Recognition of a restriction endonuclease S subunit by a small helical binder

A phenylalanine projects from a helix near the C-terminal end of restriction endonuclease subunit S from Actinomycetota, offering its ring to a 65-residue minibinder. Everything said here about structure and binding comes from computed predictions rather than measurements.

The target sequence, possibly one domain of the protein: MFGDPIDESSPWPQHYIKDFCELRIGPFGSSLHKQDYITGGHALVNPSHMAGRKIVPDNDLTISDSKYDEMETYHLKPGDIVLGRRGEIGRCAVVCEEGYLCGTGSMIVRPSAQCRPDYLQRVLSFPSFKDALESKAVGQTMKNLNAKIVGTTIVSLPSLDAQQEFAAFVQQADKLRFESGQDRCFQSPA

The starting binder: SVEDMTPKEKGELAIKLVEQLMSMFRKRKVPAQMALHQLNGFAAMPTLNPANLKEINEAIAEVRQ

Computed backbone of the complex, before any changes:
Amino acid sequence: MFGDPIDESSPWPQHYIKDFCELRIGPFGSSLHKQDYITGGHALVNPSHMAGRKIVPDNDLTISDSKYDEMETYHLKPGDIVLGRRGEIGRCAVVCEEGYLCGTGSMIVRPSAQCRPDYLQRVLSFPSFKDALESKAVGQTMKNLNAKIVGTTIVSLPSLDAQQEFAAFVQQADKLRFESGQDRCFQSPA
Amino acid sequence: SVEDMTPKEKGELAIKLVEQLMSMFRKRKVPAQMALHQLNGFAAMPTLNPANLKEINEAIAEVRQ
């Protein structure tokens, strides 16, 4: 089961996320000050900038080339998944272009070649997975994820062909179920 | 477009997608937990008629075996 310890009854290989993904928490808020933000620079991606499975940047919440270059550790790269770790825990999007910075309320999930980003984004969007993350999140006033919580979560990782077939299926199924006005993206329980 | 479909058409498409999912499951291309999540999503659709819902519940029962 997603979010549970290894399930030996599964016919699929079960893996801890840390075993096939690099995980990087976004920068501390003290690394970014109000005066660092400009219009039209490199956008930060926080949960509020994720709609469905896509990044919808705020053009007024961006940083300069110089500041961006300073913060290379937090660069989002195509194929990354950016995952919300504060506020809207479990929101996630696939990164499709360079130039974004992981926001302070987000973390980078960078899958290896054996894992398709579109497949993993769908798995991380499962309600049972989000529930598991929220139950492990720390803090009473504002829940927060860390790399250990996400990294020790179990995911089924079938062959790349099976990952592709499933991701394509979910994309088609979501168009049907999402139009009913319920959850987006993820966002199912629908 | 899905936006232009009647509830009956949406139900019929849902059943076709359920059949596709069950084919993947039986071929071991999709694990049981992931299949159940998808099936529960279809079963929750407000546009289903009772026959469609019965088919989806039968698929759920098969995956749970």

That ring is the target's F169, which shares its helix with E165, F166, L176 and R177. The binder's first helix lies along this stretch, while its second also reaches the target's F2 and F126. Edits always refer to the binder, and each mutant is built on and compared with the baseline, the best design so far.

Taken together, E3->D, K10->M and Q38->N appear to disfavor binding strongly. In the opening loop, D3 stays near the like-charged target E179 but stops packing on it, and M10 keeps the first helix against target L176. In the second helix, N38 still touches target F169 but loses glutamine's hydrogen bonds to target R177. The shorter amide may lack the reach, though its share of the loss is unknown.

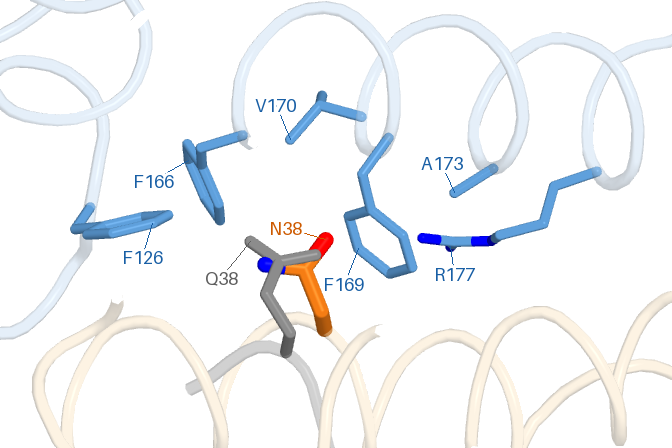
Q38->N near target F169 and R177, with the old side chain gray, the new one orange and target residues blue. Dashes in these pictures mark polar contacts in a single prediction; only those that persist from model to model count as bonds in the text.

With G41->E in the second helix, predicted binding drops. Glycine only grazes target R177, whereas glutamate packs on it and forms a salt bridge. However, the binder's Q38 loses its hydrogen bonds to that arginine, and its F42 shifts from R177 to target L176. In this setting, the new ion pair may be worth less than the contacts it displaces.

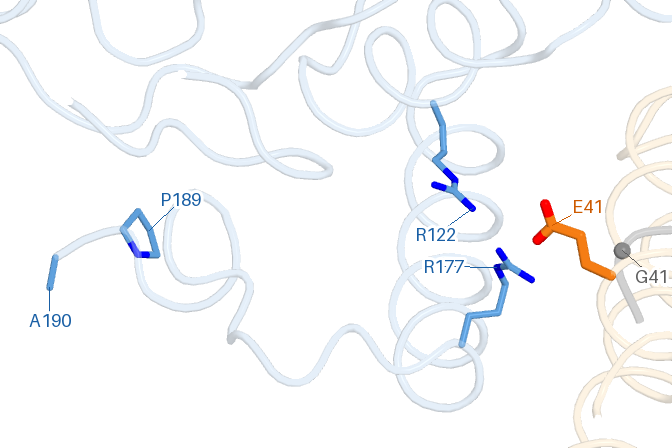
G41->E with target R122 and R177.

Computationally, the mutant carrying L17->F and F42->M binds far less favorably than the baseline. The original side chains, one from each binder helix, both pack on target F169 and A173. The mutant has no reliable placement, so contacts cannot explain the loss, although swapping the shapes of both residues could plausibly spoil a close fit.

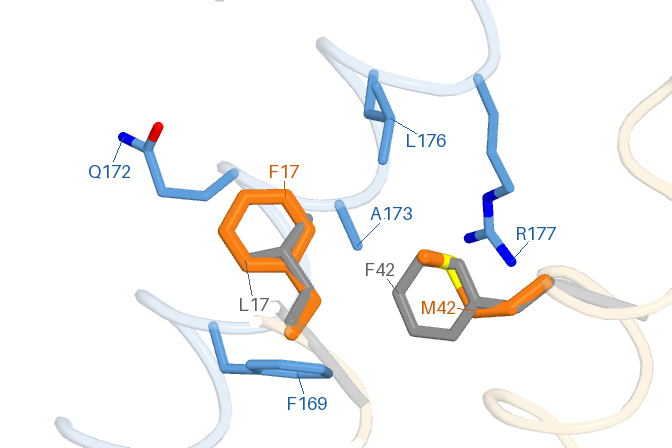
L17->F and F42->M with target F169, Q172, A173 and R177.

Carrying V2->K, Q33->I and H37->S, the binder probably binds much as the baseline does. Position 2 gives up its packing on target K175, L176 and E179, and position 33 leaves target F2. Serine barely reaches target F126, where histidine packed on both F126 and P127. These outlying contacts seem dispensable, and the baseline is unchanged.

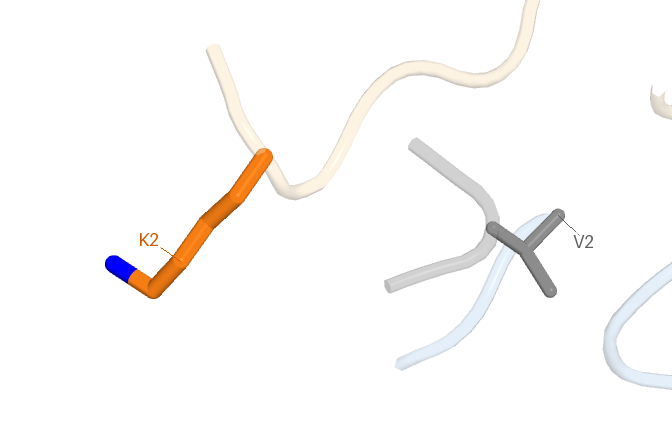
V2->K, with the old binder laid onto the new pose and no target residue close enough to draw.

For the mutant with V30->Q, F42->L and P46->R, predicted affinity falls sharply. Loop residue Q30 retains target F166 and adds W12, while R46 loses proline's contact with target S180. L42 keeps target R177 but no longer covers F169 and A173, and the binder's Q38 loses its hydrogen bonds to R177. Removing the broad ring is a likely contributor, though it is not tested alone.

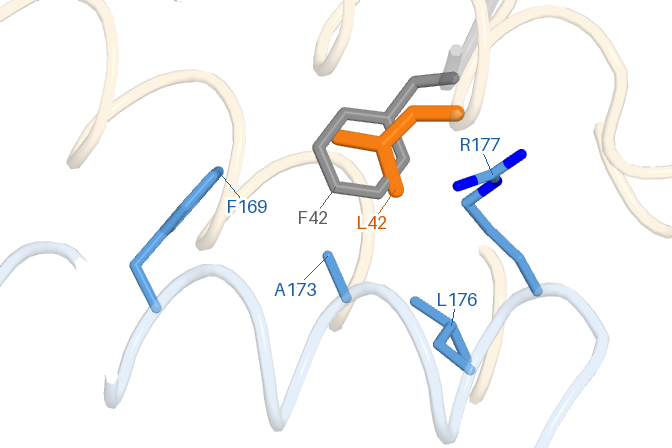
F42->L with target F169, A173, L176 and R177.

As a group, K10->I, L21->M and M24->D appear to disfavor binding heavily. All lie in the first helix, where K10 meets target L176, L21 meets F169, and M24 spans E165 and F169. The mutant cannot be docked with confidence. One possible cause is that aspartate brings negative charge beside both a glutamate and a nonpolar ring.

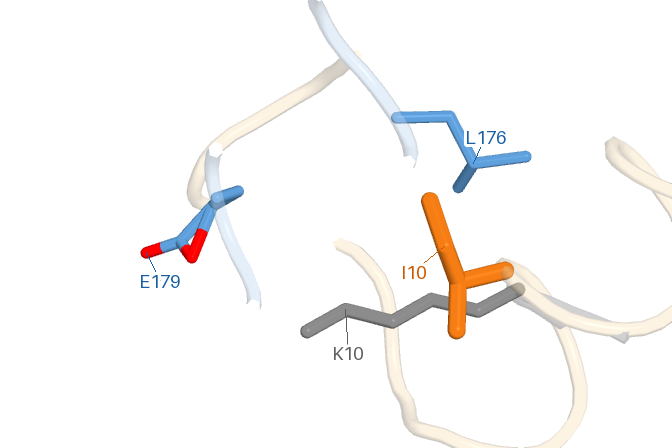
K10->I with target L176 and E179, the mutant laid onto the earlier design's pose.

When Q38->R is tried, binding drops in the model. Arginine keeps the packing on target F169, adds V170 and forms a salt bridge with D174. Yet the hydrogen bonds to target R177 give way to a close approach of like charges, the pose shifts, and the binder's opening loop loses contacts. Repulsion may outweigh the new bridge.

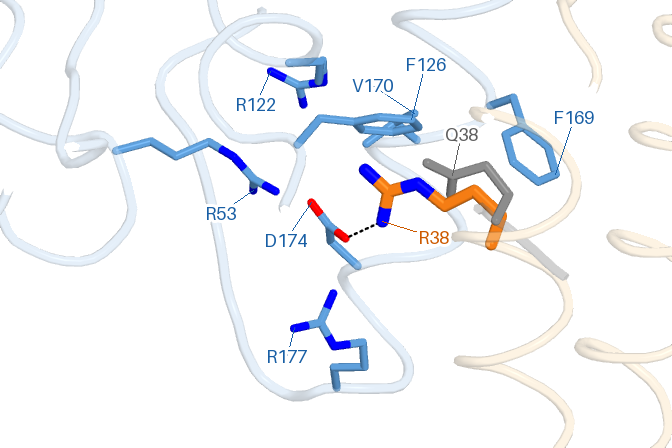
Q38->R with target R122, F169, V170, D174 and R177.

The mutant carrying R28->K, Q33->F and G41->N is computed to bind comparably to the baseline and is not kept. Lysine, like arginine, only brushes target P11 and W12. F33 trades target F2 for F126 and F129, and N41 packs on target R177, while the binder's Q38 again loses its hydrogen bonds there. New packing may offset that loss.

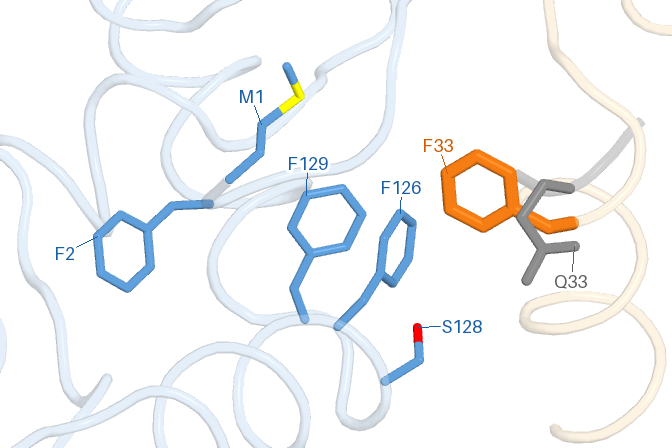
Q33->F with target F2, F126 and F129.

With L21->I, M24->E and P46->I, the binder is probably far weaker than the baseline. The original residues 21 and 24 cover target F169, and P46 touches target S180, but no trustworthy pose shows what their replacements do. An acid at 24 again faces target E165, a suggestive parallel, although position 21 changes both times too.

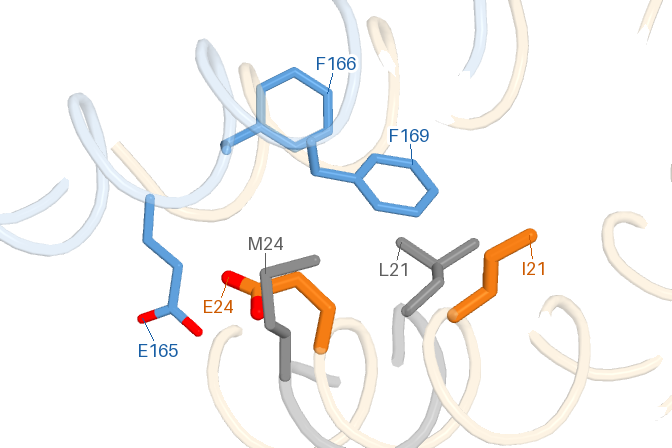
M24->E and L21->I with target E165, F166 and F169, the mutant laid onto the earlier design's pose.

For the mutant with K10->R and Q38->E, predicted affinity increases, and it becomes the baseline. R10 keeps the packing on target L176 and adds a hydrogen bond to its backbone. E38 has glutamine's length but a negative charge, and it forms salt bridges with target R122 and R177 while packing on F166 and F169. Charge complementarity would explain why glutamate fares better here than arginine, though R10 may share the credit.

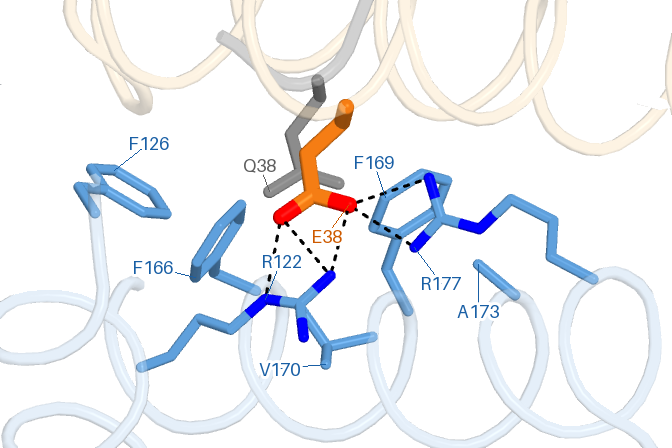
Q38->E with target R122, F166, F169 and R177.

Taken on its own, Q33->Y appears to favor binding, and it is carried forward. Glutamine in the current baseline touches only target M1, whereas tyrosine packs on M1, F2 and F126. Nearby, the binder's H37 leaves target P127 and gains a hydrogen bond to S128. The larger ring probably makes better use of this nonpolar patch.

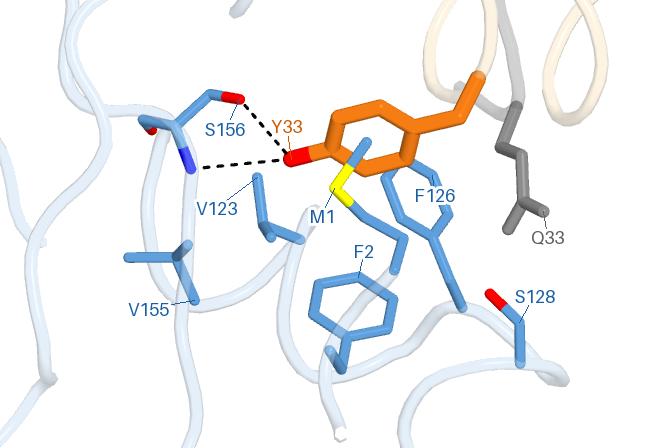
Q33->Y with target M1, F2, F126 and S156.

With V2->I, L13->F and L17->N, modelled binding drops. I2 and F13 preserve their predecessors' contacts around target L176. N17 and the binder's Q20 form hydrogen bonds to target Q172, but leucine's packing on F169, Q172 and A173 disappears. Those polar bonds seem a poor exchange for nonpolar cover, though the edits are not separated.

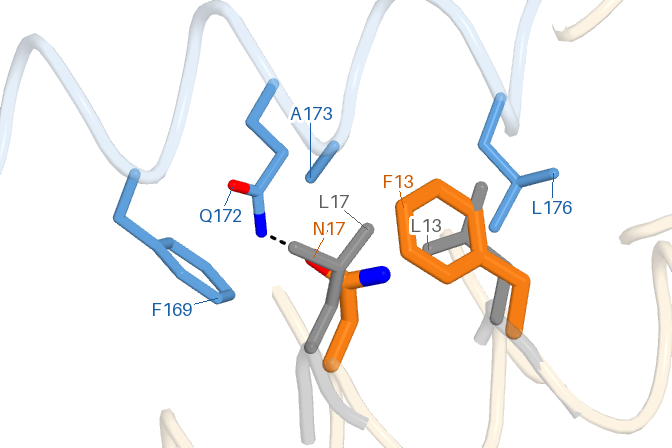
L17->N and L13->F with target F169, Q172, A173 and L176.

Computationally, the mutant carrying R10->Y, E38->L and F42->R binds much less favorably than the baseline. No dependable pose emerges, so the cause is uncertain. Besides replacing the arginine against target L176, the edits remove the acid that pairs with target R122 and R177 and put a positive charge where a ring packed on F169, A173 and R177.

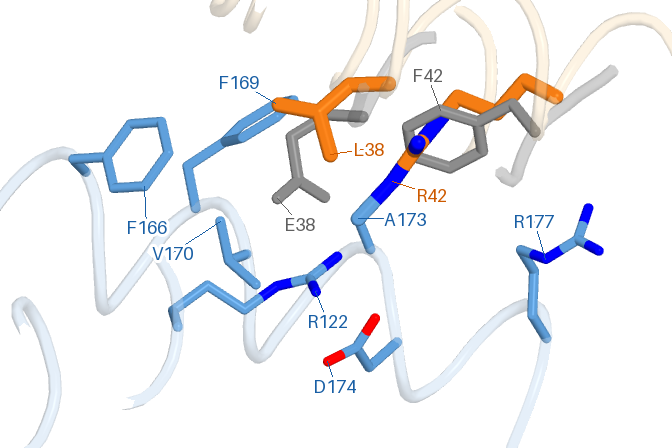
E38->L and F42->R with target R122, F169, A173 and R177.

Carrying L13->F, H37->E and G41->E, the binder is probably stronger than the baseline, and all three edits are kept. F13 packs on target L176 as leucine did. E37 retains histidine's contact with target F126 and hydrogen bond to S128, and adds another to the S128 backbone. E41 packs on target R177 without a salt bridge, as the binder's F42 and M45 leave that residue and E38 loses its backbone hydrogen bond to it. Since G41->E alone scored as a predicted loss, either its companions or the changed surroundings may account for the gain.

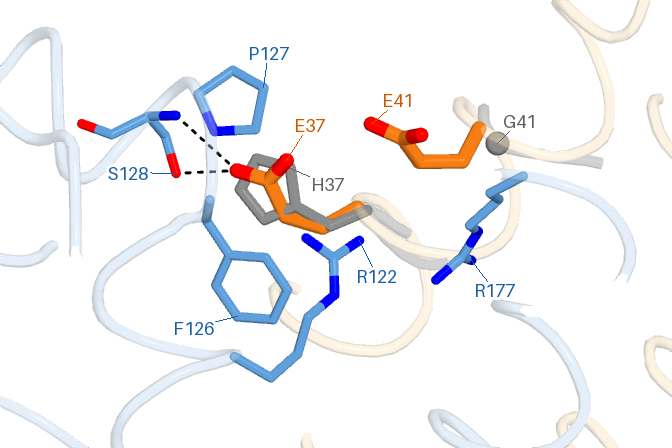
H37->E and G41->E with target F126, S128 and R177.

For the mutant with P31->F and Y33->E, predicted affinity decreases. In the loop, F31 exchanges target W12 for A162, E165 and F166, and the binder's K29 loses its salt bridge to E165. In the baseline, Y33 now packs on target M1, F2 and S156 and hydrogen bonds to the serine's side chain and backbone, while E33 makes no lasting contact. Either loss could contribute.

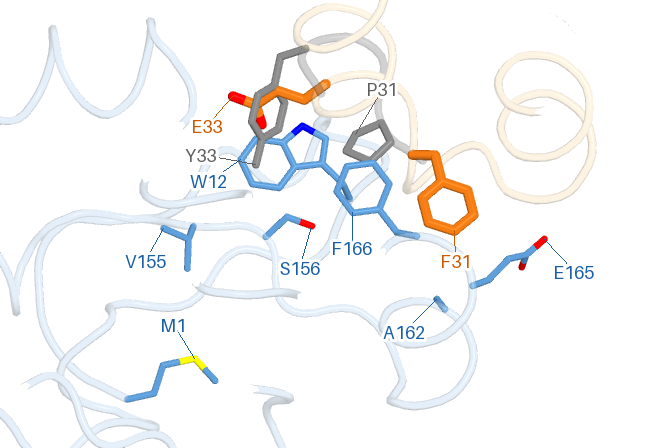
Y33->E and P31->F with target M1, W12, S156, E165 and F166.

By itself, V2->L appears to be neutral for binding and is not kept. Leucine packs on target K175 just as valine does, with only small packing changes elsewhere, consistent with a tolerant position at the interface edge.

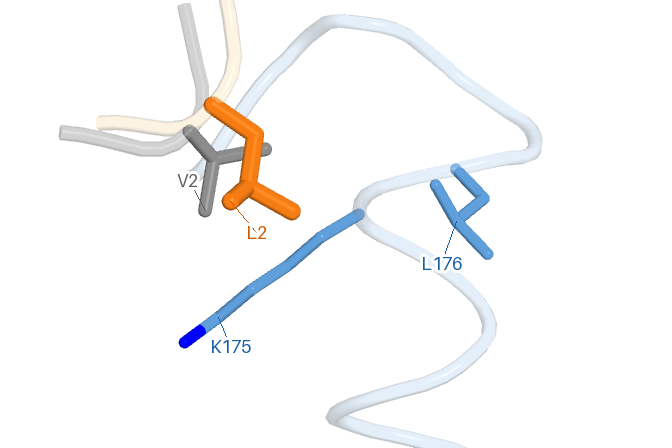
V2->L with target K175 and L176.

The best design overall combines K10->R, L13->F, Q33->Y, H37->E, Q38->E and G41->E. It has a confidently modelled interface and is predicted to bind far better than the starting binder.

Its sequence: SVEDMTPKERGEFAIKLVEQLMSMFRKRKVPAYMALEELNEFAAMPTLNPANLKEINEAIAEVRQ

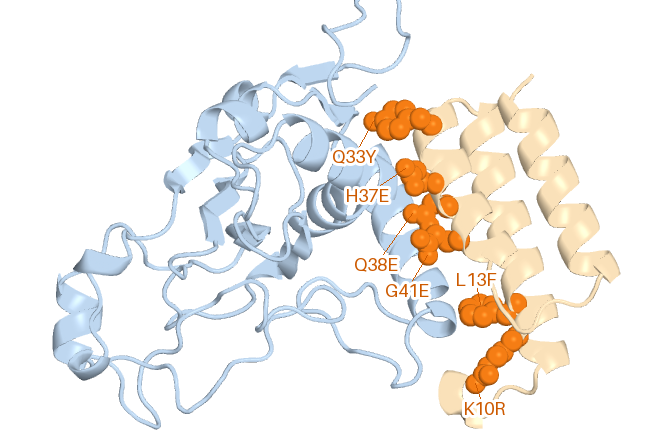
The whole final complex, with the target pale blue, the binder pale orange and side chains that differ from the start as orange spheres.

Against this target, the predictions favor nonpolar cover for F169, supplied by the binder's L17, L21, M24 and F42. Every mutant that alters this group fares worse, though always with several edits at once. They also favor a glutamate at binder position 38, between target R122 and R177, and a tyrosine at 33 against the target's N-terminal residues, the only gain traced to a single edit. Supporting roles go to the binder's R10 and F13 on target L176, M34 on F126 and F166, K29 paired with E165, and E37 bonded to S128. Binder position 2 tolerates variety, while the value of glutamate at 41 remains uncertain.

The predictions argue against positive charge at binder position 38 and, less directly, against a shorter or nonpolar residue there, an acid at 24 or 33, and polar replacements at 17 or 42. They favor a new salt bridge or hydrogen bond chiefly when the packing around target F169 survives.